# Fitting a minibinder to a Nocardia DUF6924 protein

Let's begin with a valine. It sits on a helix of our target, a DUF6924 domain-containing protein from Nocardia, offering a small hydrophobic surface between a glutamate and an asparagine. Nearby runs a loop that mixes leucines with acidic residues.

Here is the target: MKRELPEGETLLLRTDFSDDDAWRATLDAVNRSYDLDELDLMYGLTVVDDPAFRAVTTADLEDLLGSQYYLFIVDERTIRDPERPLLAVDNSDHGDSGTELPTFRILPREIASVEVNLSLGNMDFEEFAAATDPDGVFRGHPR

And here is our starting minibinder, 77 residues long: MSIEEQFIEVLVRRLKTQEEKEALLDALQRNGYKGSPEAREIEEAIDGGASPREVAELFVAFIHPRLLRVAIIEALA

Folding the sequences together gives this model.
């Protein structure tokens, strides 16, 4: 009945439930962005796979987010688009009244890099948002 | 064995050539270390012919393990 997000680590939130295979493919690609065979796999995302969050928008999230400074969403565009672009959402200002949460799109292979840099405070959300391609998708920093 | 020792063993095996050492440094620079004193010290050691173990120890000493993992994946995987 009541939707609550877990506290703690950075979230990966599922909001589209129309295609479980595309969801699993997306999650696998995100997991691979953390993979290094010689070391035990650890990544800092808490996966929220709960139908109670079906079709939740960034506007809905302003009331649901507690201590999270940012999160990643797997939504309809992630599922529909073969590149699986996730939505990165900034909550560092905790949803000031009348202000939309900043976002950018990100490919699964870039998740670990962005997550670690944001979590350590090594780079800022707007640095990645400014480095997106013209279509708003972050595909890595220019060479 | 400690996480630091595990990273050193991985890097000693993976940083055998000048090109591999430089690739990891480049990845680190793309991950927020461009122009940093840490990156400069590592670059000087690489340019000076530091061994794989010497270079590995610098990376492990300067770089948070979570970020180093990401840089290794980007550069050497």
């Amino acid at each position: 009945m009541k939707r609550e997000l877990p506290e703690g680590e950075t979230l990966l939130l599922r909001t589209d439930f129309s295609d479980d295979d595309a969801w699993r493919a997306t999650l696998d690609a995100v997991n691979r962005s953390y993979d290094l065979d010689e070391l035990d796999l650890m990544y800092g995302l808490t996966v929220v796979d709960d139908p109670a969050f079906r079709a939740v928008t960034t506007a809905d999230l302003e009331d649901l987010l507690g201590s999270q400074y940012y999160l990643f969403i797997v939504d309809e565009r992630t599922i529909r688009d073969p590149e699986r672009p996730l939505l990165a959402v900034d909550n560092s200002d905790h949803g000031d009244s009348g202000t939309e949460l900043p976002t950018f799109r990100i490919l699964p292979r870039e998740i670990a890099s962005v997550e670690v840099n944001l979590s350590l405070g090594n780079m800022d959300f707007e640095e990645f948002a400014a480095a997106t391609d013209p279509d708003g998708v972050f595909r890595g920093h220019p060479r | 064995m400690s996480i630091e020792e595990q990273f050193i063993e991985v890097l000693v095996r993976r940083l055998k050539t000048q090109e591999e050492k430089e690739a990891l440094l480049d990845a680190l620079q793309r991950n927020g270390y461009k122009g940093s004193p840490e990156a400069r010290e590592i670059e000087e050691a690489i340019d000076g012919g530091a061994s794989p173990r010497e270079v590995a120890e610098l990376f492990v000493a300067f770089i948070h393990p979570r970020l180093l993992r990401v840089a290794i994946i980007e550069a050497l995987a």

Nothing here is measured; the structures and the effects on binding are all computed predictions.

That valine is the target's Val116, and the binder's fifth helix covers it with Arg66, Leu67 and Val70. Further along, this helix meets the target's Tyr34 and Leu36, while the binder's first helix lies against Glu38 and Leu39 in the target's loop. At each step, we make a replacement in the best design so far and compare the two.

## Step 1: R69F

We start in the binder's fifth helix with R69F, which ranks about the same as the starting design. Arginine hydrogen-bonds to the backbone of the target's Tyr34 and rests against Leu36. Phenylalanine gives up that bond but spreads over the target's Tyr34, Leu36, Leu39, Leu41 and Tyr43. The added packing may simply offset the lost bond, and Arg69 stays.

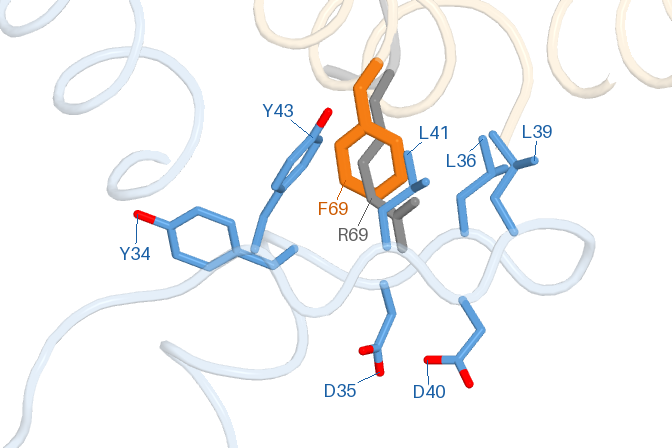
R69F near the target's Tyr34, Leu36 and Tyr43, with the old side chain gray, the new one orange and target residues blue. Only one of the repeated predictions is pictured each time, with dashes for its possible hydrogen bonds; only those that persist from model to model count as bonds in the text.

## Step 2: V10N

V10N, in the first helix, ranks far worse. Valine sits against the target's Glu38 and Leu39; with asparagine, the binder cannot be placed with confidence. A polar amide is probably a poor substitute for a hydrocarbon beside that leucine.

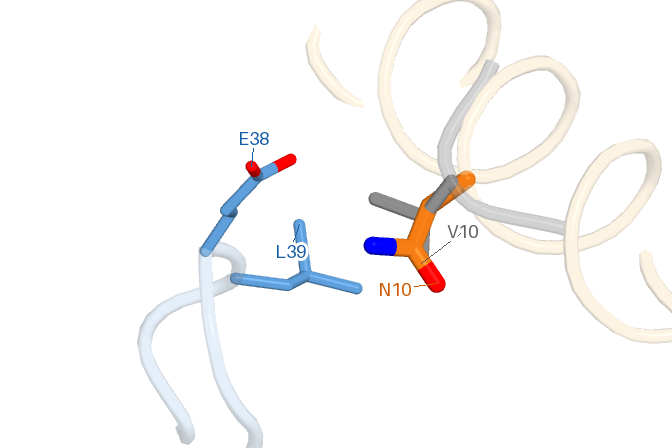
V10N beside the target's Glu38 and Leu39.

## Step 3: R13Y

One turn along the same helix, R13Y leaves the ranking essentially unchanged. Arginine only grazes the target's Glu38, and tyrosine finds no lasting partner. Little seems to be lost or gained, and the replacement is not carried forward.

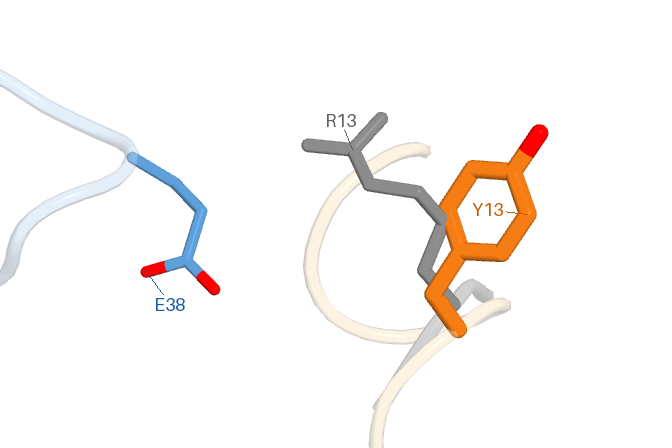
R13Y with the target's Glu38.

## Step 4: H64V

In the loop before the fifth helix, H64V is expected to reduce affinity sharply. Histidine leans on the target's Leu120, whereas the valine variant has no reliable predicted binding arrangement. The shorter, branched side chain may miss that leucine or disturb the binder's loop.

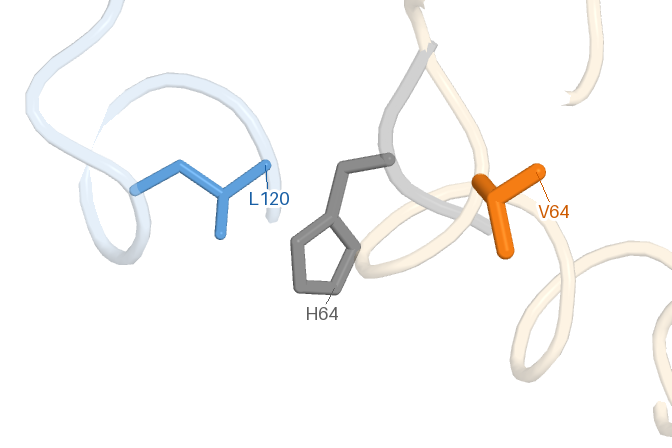
H64V near the target's Leu120, with the variant overlaid on the earlier design's pose.

## Step 5: R69H

Back in the fifth helix, R69H ranks far better and becomes the best design so far. Histidine keeps both the hydrogen bond to the target's Tyr34 backbone and the contact with Leu36, and it also reaches the target's Leu41 and Met42.

Think back to phenylalanine, which broadens the packing at the price of the hydrogen bond. Histidine's compact ring can lie against hydrophobic side chains while a ring nitrogen bonds to the backbone. Doing both is the likely source of its advantage.

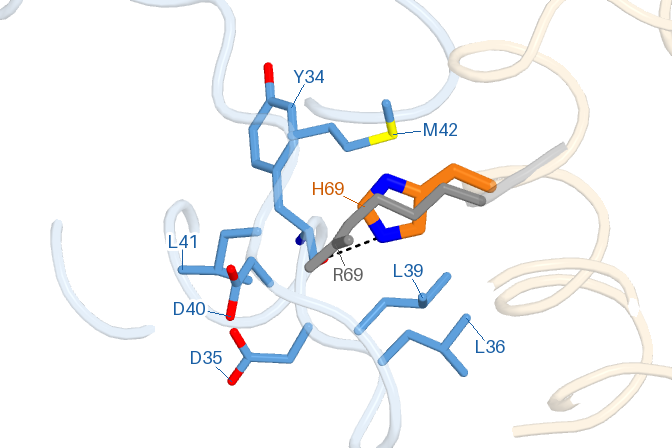
R69H among the target's Tyr34, Leu36, Leu41 and Met42.

## Step 6: Y33E

With His69 now in the binder, the loop replacement Y33E ranks far worse. Tyrosine only brushes the target's Asn122, and glutamate makes no consistent contact. The binder's Arg13 even gains a salt bridge to the target's Glu38, so the contacts don't explain the drop. Perhaps the aromatic ring supports the binder's own fold.

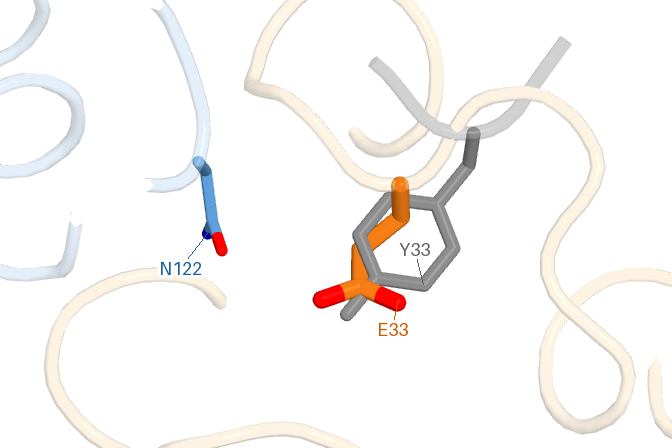
Y33E with the target's Asn122.

## Step 7: I72M

I72M, in the fifth helix, is expected to reduce affinity. Isoleucine touches the target's Leu36, and methionine reaches both Leu36 and Leu39. Why doesn't the wider reach help? One possibility is that a flexible methionine costs more to hold in place than a branched isoleucine.

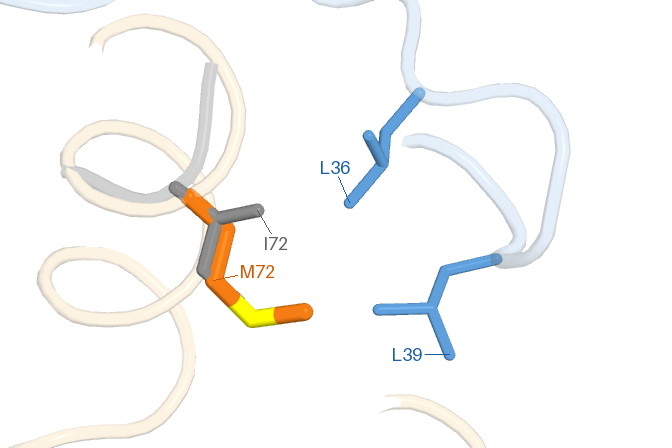
I72M beside the target's Leu36 and Leu39.

## Step 8: L67Y

Near the start of that helix, L67Y ranks far worse. Leucine rests on the target's Val116, a natural pairing of aliphatic side chains. With tyrosine, the binder's placement becomes uncertain, which suggests that a large ring with a polar tip fits poorly here.

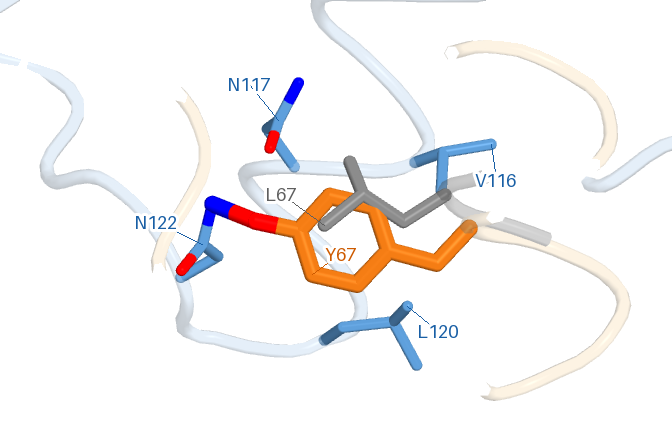
L67Y with the target's Val116, Asn117, Leu120 and Asn122.

## Step 9: R66L

Next door, R66L is expected to reduce affinity greatly. In the best design so far, this arginine forms a salt bridge with the target's Glu115, hydrogen-bonds to its Met42 backbone and lies along its Val116. Leucine touches the target's Val116 and Tyr43 but can make neither polar interaction, which probably accounts for the loss. Elsewhere, the binder's Val10 loses the target's Leu39, while the binder's Ile3 picks up the target's Leu41.

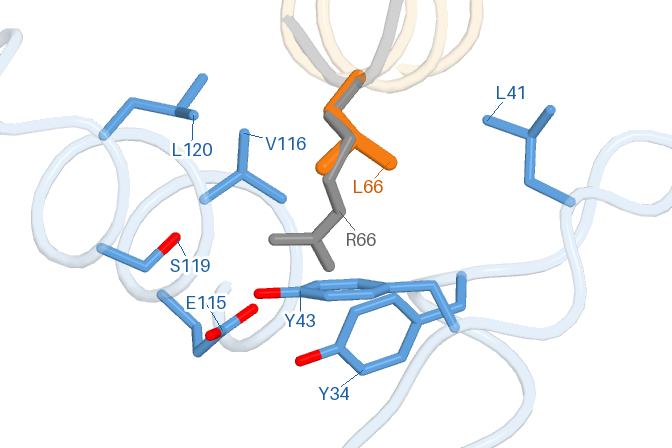
R66L near the target's Tyr43, Glu115 and Val116.

## Step 10: L67K

L67K puts a lysine into the fifth helix, and the design ranks far worse. In place of leucine's contact with the target's Val116, we get no dependable model of the complex. Burying a charge against valine is a plausible cause.

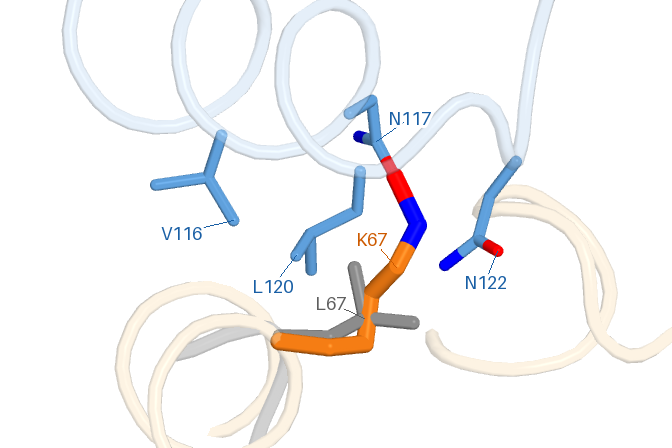
L67K near the target's Val116 and Leu120.

## Step 11: R13P

The design ranks worse with R13P in the first helix. Arginine's faint contact with the target's Glu38 disappears, although the binder's Ile3, Arg66 and Leu67 gain contacts with the target's Leu41, Tyr43 and Leu120, respectively. Tyrosine loses the same faint contact without penalty, so the likelier problem is proline's tendency to break a helix.

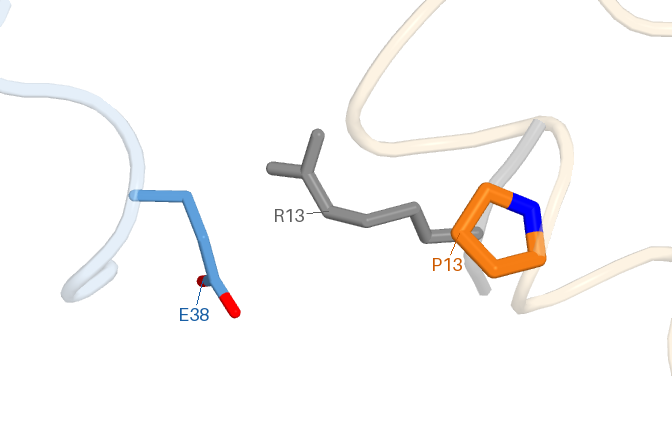
R13P with the target's Glu38.

## Step 12: E74K

E74K reverses a charge late in the fifth helix and ranks far worse. Glutamate just skims the target's Ser113 and His141. Lysine forms a salt bridge with the target's Glu110, and the binder's Ile3 gains contact with the target's Leu41. These contacts look attractive and leave the result unexplained, so a new salt bridge is no guarantee of a better design.

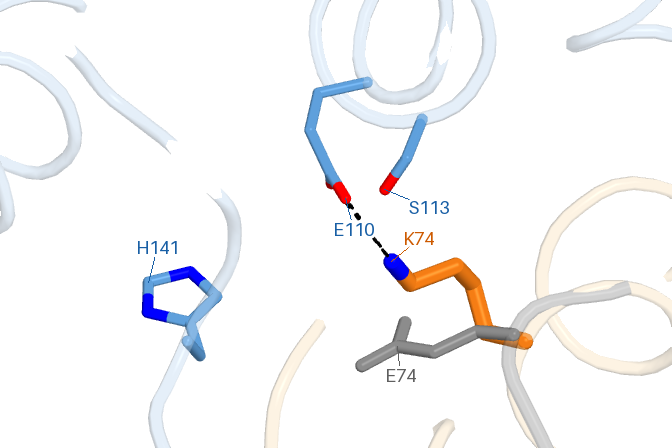
E74K among the target's Glu110, Ser113 and His141.

## Step 13: L67R

Earlier in that helix, L67R is expected to reduce affinity substantially. Leucine sits on the target's Val116, but the arginine variant cannot be positioned reliably. As with lysine, a long hydrocarbon stem apparently fails to make up for a charged tip.

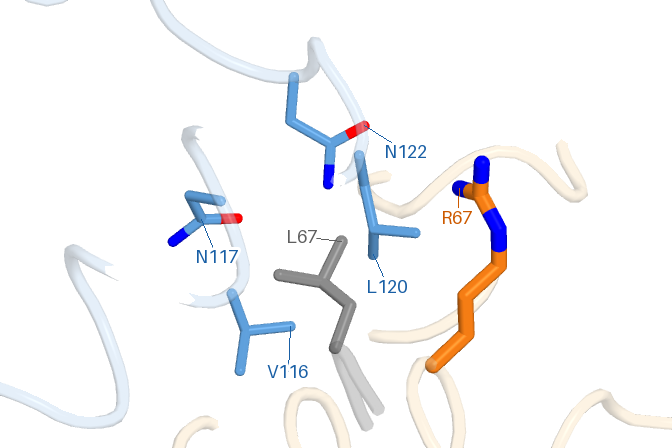
L67R beside the target's Val116, Asn117 and Leu120.

## Step 14: A77R

At the binder's very last residue, A77R is expected to enhance affinity, and it joins R69H in the best design so far. Alanine has no regular partner on the target. Arginine reaches out to form a salt bridge with the target's Glu110 and a hydrogen bond to its Arg109 backbone.

The binder's Glu74 also gains a hydrogen bond to the target's Ser113, though it now lies near the like charge of the target's Glu110. The new arginine may ease that repulsion while extending the interface. Notice that E74K engages the same target glutamate, so where the positive charge comes from seems to matter.

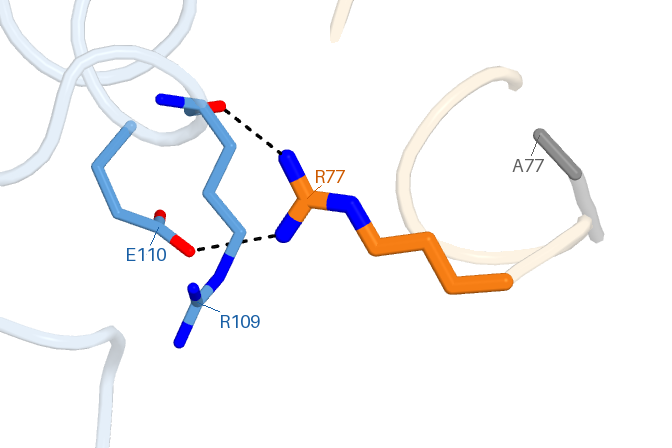
A77R with the target's Arg109 and Glu110.

## Step 15: L67I

L67I merely moves a side-chain branch in the fifth helix, and it ranks worse. Isoleucine retains the target's Val116 and adds Asn117, Leu120 and Asn122. But the binder's Asn31 loses its hydrogen bond to the target's Ser113. The binder's Arg66 loses its bond to the target's Met42, and the binder's His69 trades that methionine for the target's Tyr34 and Tyr43. Branching nearer the backbone may nudge the interface out of its preferred fit.

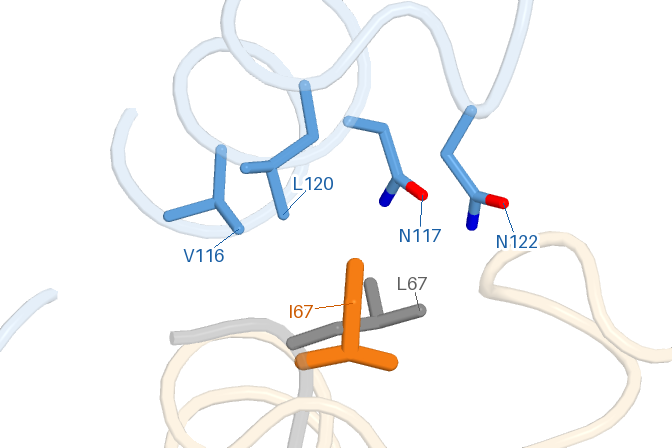
L67I among the target's Val116, Asn117, Leu120 and Asn122.

## Step 16: R66K

R66K preserves a positive charge in the fifth helix and is expected to reduce affinity. Lysine lies against the target's Tyr43 and Val116, but makes neither arginine's salt bridge to Glu115 nor its bond to the Met42 backbone. The binder's Arg30 also loses a backbone hydrogen bond to the target's His141. Taken with leucine, this suggests that the position needs arginine's broad guanidinium group, which can serve several partners at once.

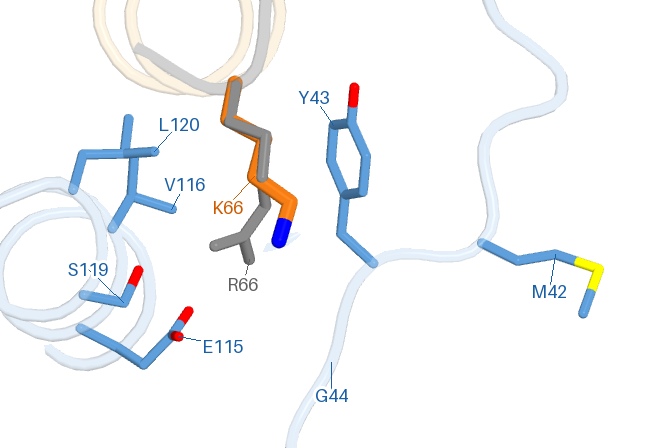
R66K near the target's Met42, Tyr43, Glu115 and Val116.

## Step 17: Q29K

In the second helix, Q29K makes no appreciable difference to the ranking. Neither glutamine nor lysine holds a contact with the target, which fits a position that tolerates either. Gln29 stays.

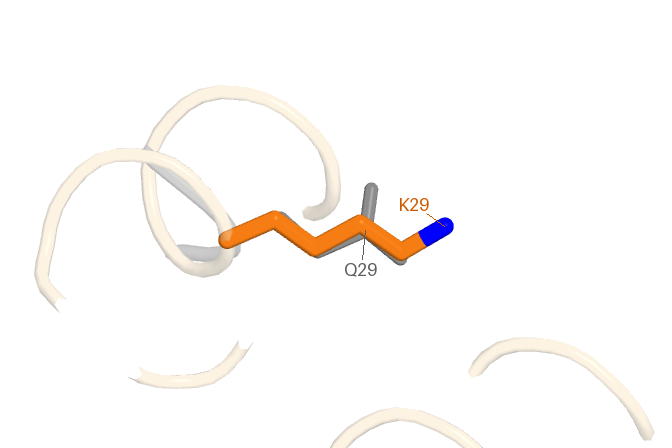
Q29K, with no target residue close enough to draw.

## Step 18: Q18R

Q18R, also in the second helix, ranks about level with the best design so far. Neither side chain engages the target consistently. The binder's Gln6 gains contact with the target's Leu39 to no evident benefit, and we keep Gln18.

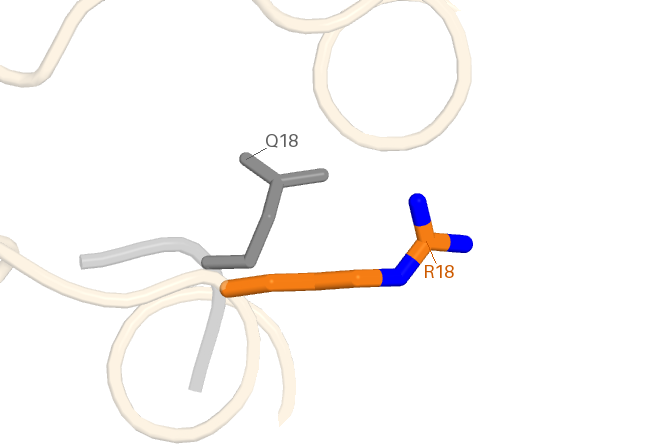
Q18R, with no target residue within drawing range.

## Step 19: L28A

L28A shortens a side chain in the same helix and ranks far worse. Neither leucine nor alanine has a lasting target contact, yet the interface changes. The binder's Arg30 loses its backbone bond to the target's His141, and the target's Met42 loses both its hydrogen bond from Arg66 and its packing with His69. Leucine probably supports the binder's core, holding those distant residues in position.

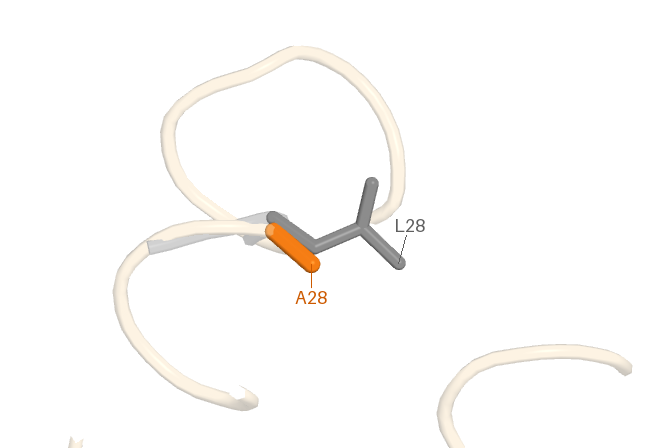
L28A, with no target residue near enough to show.

## What this target wants from a binder

The best design overall carries R69H+A77R. It ranks far better than the start, and its interface is predicted with confidence.

Here is its sequence: MSIEEQFIEVLVRRLKTQEEKEALLDALQRNGYKGSPEAREIEEAIDGGASPREVAELFVAFIHPRLLHVAIIEALR

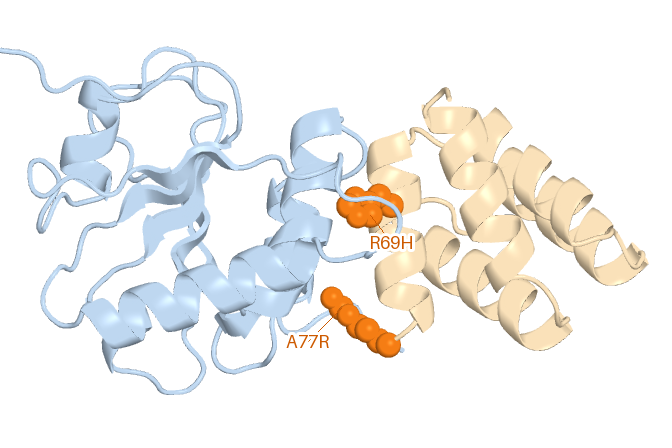
The final complex, with the target pale blue, the binder pale orange and the side chains of R69H+A77R as orange spheres.

Let's return to our valine. Over the target's Val116, the predictions favor aliphatic side chains: the binder's Leu67, preferred to every alternative tried, alongside the untested Val70. Beside them, they favor Arg66 to link the target's Glu115 and Met42, and His64 against the target's Leu120.

Along the target's loop, they favor the binder's His69, a ring that both packs and hydrogen-bonds, with the branched, hydrophobic Val10 and Ile72. At the edge, they favor Arg77 reaching the target's Glu110. The binder's Phe7 and Ile73 add packing, Arg14 a salt bridge and Asn31 hydrogen bonds, though no step tests them.

What should we avoid in the binder? The predictions argue against charge, aromatic bulk or altered branching at position 67, a polar amide at 10, lysine at 74 and proline within the first helix. They also favor keeping Leu28 and Tyr33, which hardly meet the target but may hold the binder in the shape that does.